Mutating a nanobody against a Campylobacter copper-binding protein

The target is a Campylobacter copper-binding protein (DUF461 domain): MKKLFVFFIFLTYCFSGEIEISNVFAKQTMDHKNGAVFMDITNNLEADVKIIGASSSAYEAVELHTHKIMDNMMAMVKINDIDIPKDSTIKLMPKGLHFMLFGAKKEINNNKGIDLTINFNTGKSVTIKNILLFDAKKKLFLEK

The starting binder is a nanobody: EVQLVESGGGLVQAGGSLRLSCVASGIILSNWGTAWYRQPPGNERDWVATIDPGGADYADSVKGRFTVSRDNAKNTLYLQMNSLEPEDTATYYCWDDDDNIWGQGTLVTVSS

Co-folded model of the target and the binder:
Amino acid sequence: MKKLFVFFIFLTYCFSGEIEISNVFAKQTMDHKNGAVFMDITNNLEADVKIIGASSSAYEAVELHTHKIMDNMMAMVKINDIDIPKDSTIKLMPKGLHFMLFGAKKEINNNKGIDLTINFNTGKSVTIKNILLFDAKKKLFLEK
Amino acid sequence: EVQLVESGGGLVQAGGSLRLSCVASGIILSNWGTAWYRQPPGNERDWVATIDPGGADYADSVKGRFTVSRDNAKNTLYLQMNSLEPEDTATYYCWDDDDNIWGQGTLVTVSS
């Protein structure tokens, strides 16, 4: 009994916990054509990994971006990958690392949200579904 | 300290113009949604205009009369208000989405 419980717990951890994604939220531009996705990514693998790309069925393109300060102005800059060191959590957040969503193919059904598929240098991918998008003019509707 | 400070409000006759400014300090203004709201006397706060990477959008009541813009080098959001009407009388607030902070407001009074 005890040996079987220990073995089962160990296998479950090794199988399920390699890359964990949490605290996902997204924004869209007022014209509903572009957006951004933010999240926390935890690498529980024994090796460093990279995000090398992403896609969504709802958008023409998804890009990896960061912000940098140039002449006291904050600018968004496209990047090719995001490093995620082993045993670390990387925060993708406003004014930092994030996914840019370009060219919405249709008006977004915000009751259903969008999908995002994240590609890693390992050849594996993670898909997040039902990501809801928010914009500035709807903020007062969300406050009670 | 982090704050947004609006200025440029005042008393103006109907048909007139004002330009409002919102200067951020302690933060850099978000690229992801900065906006103007207004609160008419005795009423709830209403959305006026937003500017983000996709461009600008406006409430129907101000479309064609108001223009939102930014000067990132000055860390400042602007609202150009033309053809003002008495119904535009309100306290005007700026808002930064990423930091979820509001300014203290600037009063605009449009007399007939």

The site combines nonpolar target residues, including F25, M30, F38, M74, M76 and F134, with the lysines K27, K95 and K137. Initially, binder W32 lies against target K27, M76 and M100, CDR2 covers target T29 and M30, and aspartates pair with the lysines. Numbering is sequential along each chain, and mutations always refer to the binder. All structures and outcomes here are computed predictions, untested by experiment. Each trial modifies the template, the best design up to that point.

1. S30L/G54E/D98N alters S30 in CDR1, which grazes target K95, G54 in CDR2, which grazes target T29 and D31, and D98 in CDR3, which forms a salt bridge with target K27. What this produces is weaker predicted binding. No reliable pose emerges, and neutralizing D98 is only one possible cause.

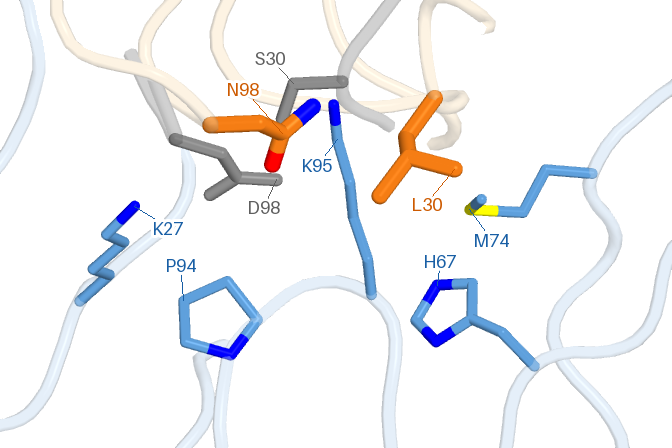
D98N and S30L are overlaid on the template's pose near target K27 and K95, with old side chains gray, new ones orange and target residues blue. Dashes in these pictures mark polar contacts in a single prediction; a bond that most other predictions lack is treated as absent in the text.

2. I28Q/N31P/N100Q replaces I28, which rests on target I69 and M74, along with N31 and N100, which skim target H67 and K139 respectively. Modelled in complex, the variant is seemingly a stronger binder, and it becomes the template. Q28 keeps target M74 and a backbone hydrogen bond to target K95, while P31 and Q100 make only marginal contact. Binder Y37 and W95 lose their hold on target A136, so the contacts leave the gain unexplained.

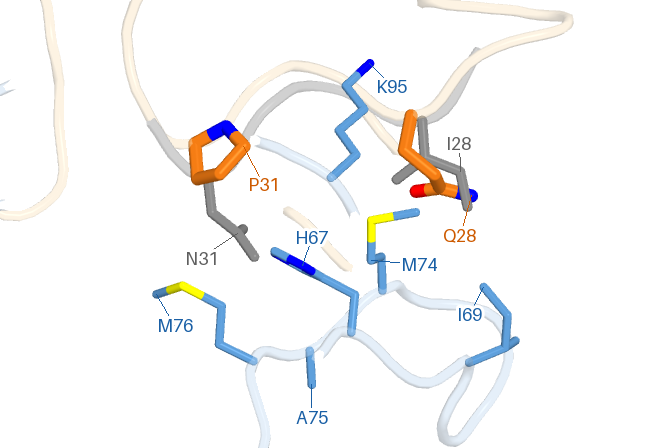
I28Q and N31P appear beside target H67, I69, M74 and K95.

3. W32F/D52E/D97M changes W32, nestled against target F38 and M100, D52, hydrogen-bonded to the backbone of target M30, and D97, paired with target K27. Swap these in and the binder ends up far weaker in the prediction. It has no dependable pose, perhaps because the smaller ring fills less space or the longer acid misplaces the hydrogen bond.

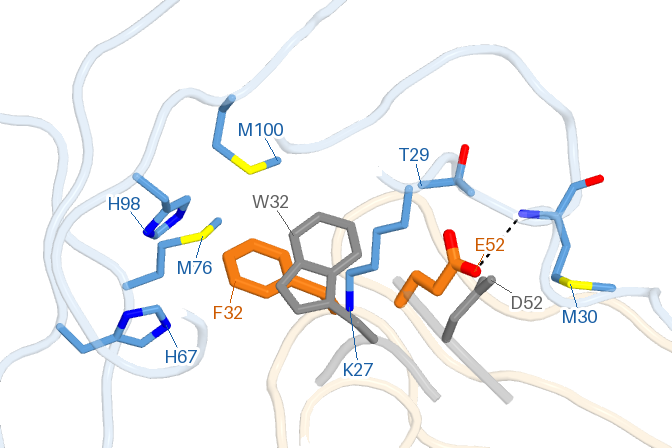
W32F and D52E are shown with target K27, T29, M30 and M100.

4. D52M/D57E/D97Y replaces D52, on target T29 and M30, and D57 and D97, which pair with target K137 and K27 respectively. This variant is expected to bind far more weakly than the template. Its placement is uncertain, but methionine cannot reproduce the hydrogen bonding of aspartate, which may contribute.

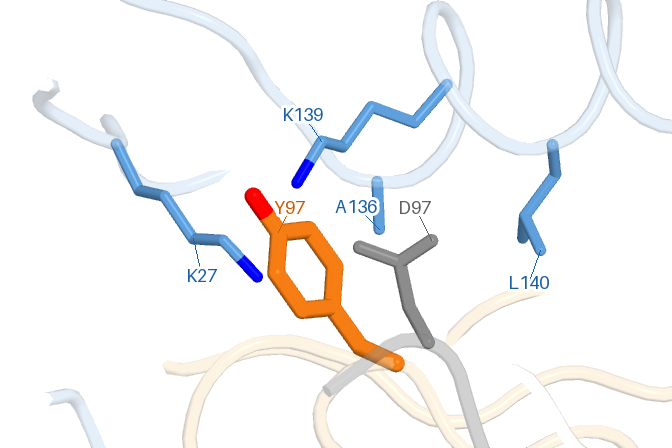
D97Y is overlaid on the template's pose near target K27, A136 and K139.

5. A35I/T50Y/G54E enlarges A35, which has no stable target contact, T50, which lies against target M30, and G54, at the edge of target D31. What results is much weaker computed binding. With no trustworthy pose, crowding at target M30 and repulsion from target D31 remain conjectures.

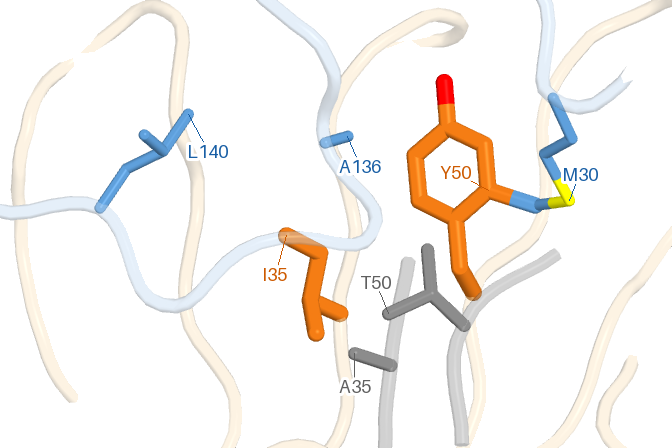
T50Y and A35I appear with target M30, A136 and L140.

6. Q28N/T34V/G54S alters Q28, on target M74, T34, which lacks a steady partner, and G54, which brushes target T29 and D31. The modelled variant appears to be a stronger binder and is carried forward. N28 and V34 leave their contacts unchanged, whereas S54 settles against both target residues and hydrogen-bonds to the backbone of target D31. Its hydroxyl may help, although the trial does not isolate it.

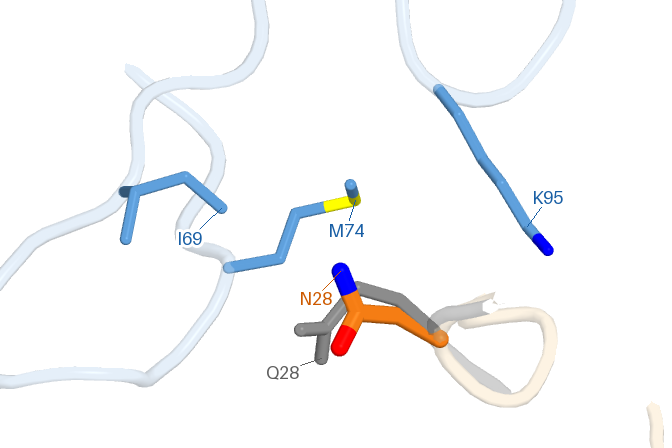
Q28N is shown beside target I69, M74 and K95.

7. D52S/D57S/D99H removes the acids that engage the backbone of target M30 and the charges of target K137 and K95, respectively. With these swapped in, predicted binding ends up far weaker. No clear pose is found, plausibly because the binder now complements this lysine-rich site poorly.

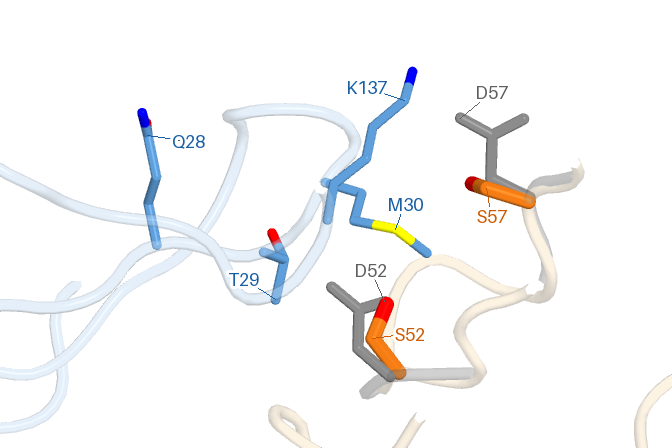
D57S and D52S are laid onto the template's pose near target T29, M30 and K137.

8. L29E puts a charge in place of a CDR1 leucine that only skims target K95. The variant is predicted to show weaker binding than the template. Binder E29 and I27 now touch target M74, and binder P31 trades target K95 for M76. Since the added contacts bring no benefit, the leucine may serve to support the loop's shape.

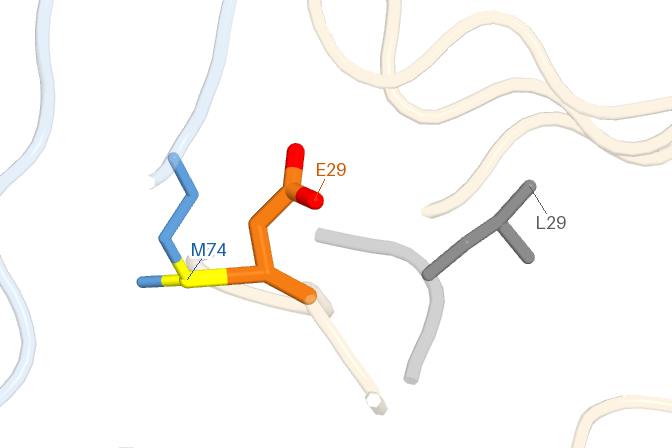
L29E appears next to target M74.

9. G33V/S54A/D98N changes G33, lightly touching target A136, S54, hydrogen-bonded to target D31, and D98, paired with target K27. What these mutations produce is a large fall in predicted binding. The pose is unresolved, and added bulk, the missing hydroxyl or the lost charge could each be responsible.

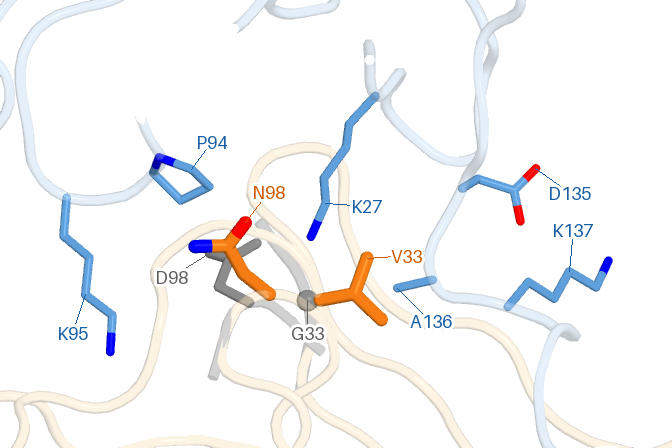
D98N and G33V are overlaid on the template's pose near target K27, P94 and A136.

10. N28I restores isoleucine where asparagine contacts target M74 and makes a backbone hydrogen bond to target K95. Modelled with the target, the variant is seemingly no different as a binder, and the template stays. Both interactions persist, suggesting that neither depends much on side-chain polarity here.

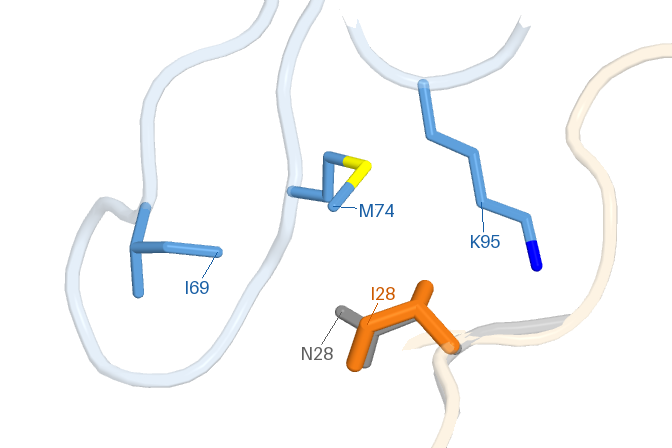
N28I is shown with target I69, M74 and K95.

11. P53M replaces a CDR2 proline resting on target T29. Swap it in and the binder ends up stronger in the model, becoming the template. M53 keeps that contact and reaches target M76, while binder W32 gains target T29 and binder D98 gains target K95. The long, flexible, nonpolar side chain probably suits this methionine-rich surface, though freeing the backbone from proline may also count.

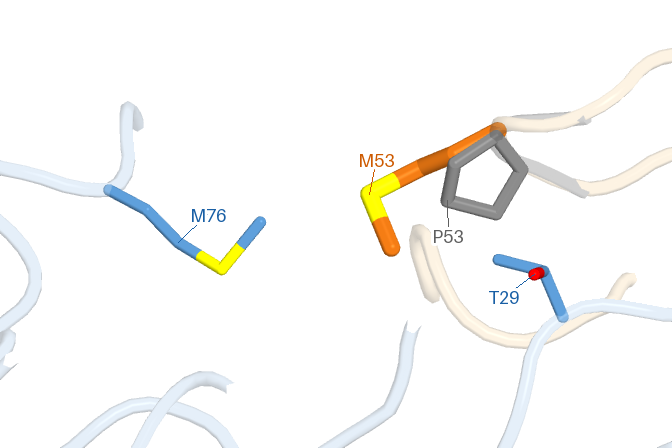
P53M appears beside target T29 and M76.

12. N28I/S54G/D97F changes N28, on target M74, S54, hydrogen-bonded to target D31, and D97, salt-bridged to target K27. The variant is expected to bind more strongly than the template and replaces it. In a shifted pose, F97 lies against target F25, K27, F38 and F134, and binder D52 forms a salt bridge with that lysine. I28 spreads across target I69, N72, M73 and M74, while G54 makes little contact. Aromatic packing is a likely contributor, since N28I alone made no apparent difference earlier, but D97F is not isolated.

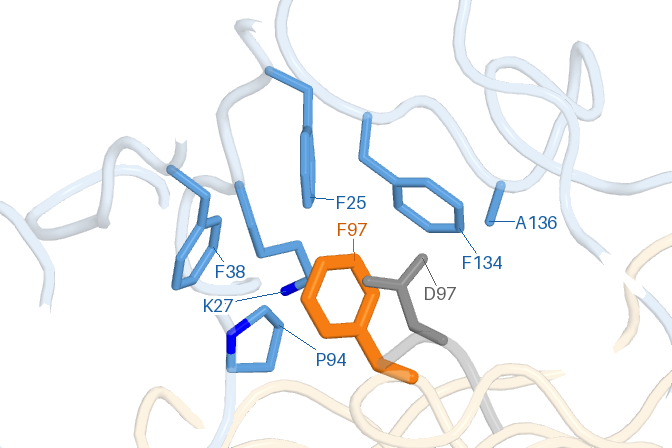
D97F is shown among target F25, K27, F38 and F134.

13. D52F/M53L/F97I alters D52, bonded to target K27 and M30, M53, on target T29 and M76, and F97, among the target's phenylalanines. What follows is far weaker predicted binding. No convincing pose remains, which could reflect the loss of polar anchoring, aromatic packing or both.

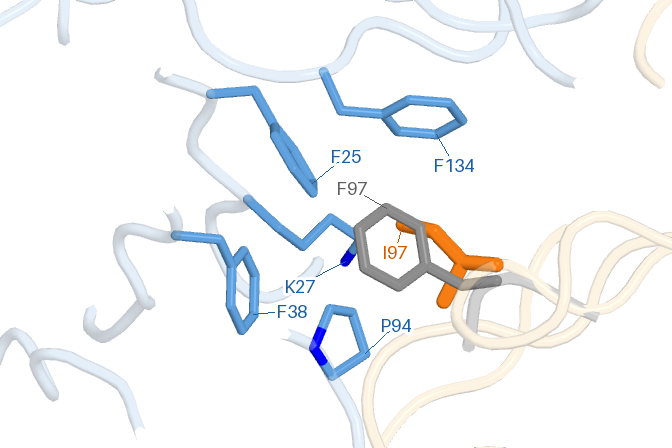
F97I is laid onto the template's pose near target F25, F38 and F134.

14. T50W/M53D/W95V replaces T50, on target M30, M53, on target T29 and M76, and W95, on target F134 and L142. The modelled variant appears to be a much weaker binder. The pose shifts, with W50 meeting target A136 and L140, D53 scarcely reaching target T29, and V95 holding no steady contact. Lost nonpolar packing probably outweighs a regained salt bridge between binder D57 and target K137.

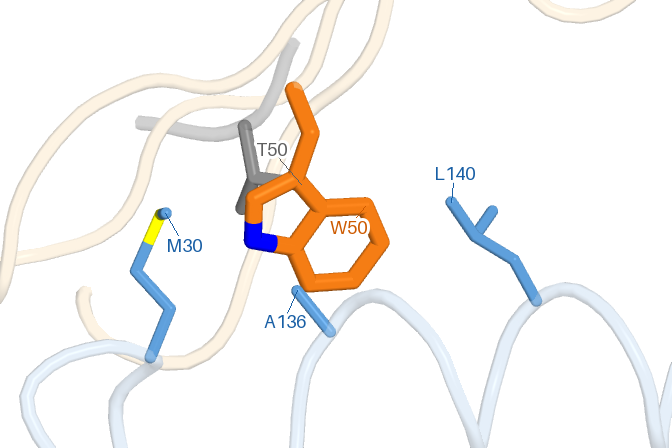
T50W appears with target M30, A136 and L140.

15. P31Y/T50Q/D52W enlarges P31, on target M74 and M76, and T50 and D52, both on target M30. Swap these in and computed binding ends up far weaker. The variant cannot be placed reliably; the larger side chains may not fit, and tryptophan cannot keep the salt bridge to target K27.

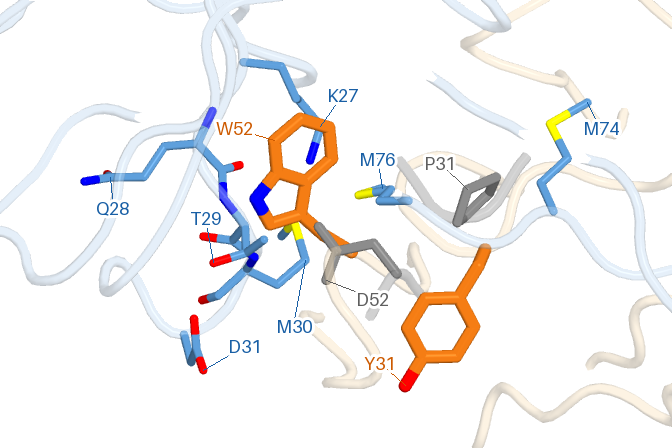
D52W and P31Y are overlaid on the template's pose near target K27, M30, M74 and M76.

The best design comes from trial 12, carries N31P/T34V/P53M/D97F/N100Q, and is predicted to bind far better than the starting nanobody, with a confidently modelled interface: EVQLVESGGGLVQAGGSLRLSCVASGIILSPWGVAWYRQPPGNERDWVATIDMGGADYADSVKGRFTVSRDNAKNTLYLQMNSLEPEDTATYYCWDFDDQIWGQGTLVTVSS

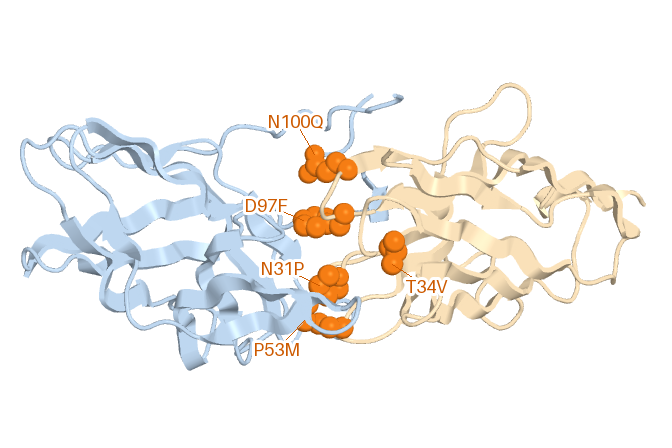
The final complex shows the target in pale blue and the binder in pale orange, with side chains that differ from the start as orange spheres.

The predictions favor broad nonpolar packing supported by well-placed acids. On the binder, this means tryptophan at 32 against target F38, M76 and M100, phenylalanine at 97 among the target's aromatic rings, and tryptophan at 95 on target F134 and L142. Methionine at 53, reaching target M76, is the only improvement isolated by a single mutation. Binder P31 and I28 cover target M74, although position 28 also tolerates polar amides. Binder D52 engages target K27 and the backbone of target M30, while binder D99 pairs with target K95.

The predictions disfavor a charge at binder position 29, at least as glutamate. They also argue against replacing binder D52, enlarging T50 or neutralizing D98, with the caution that these mutations always occur alongside others.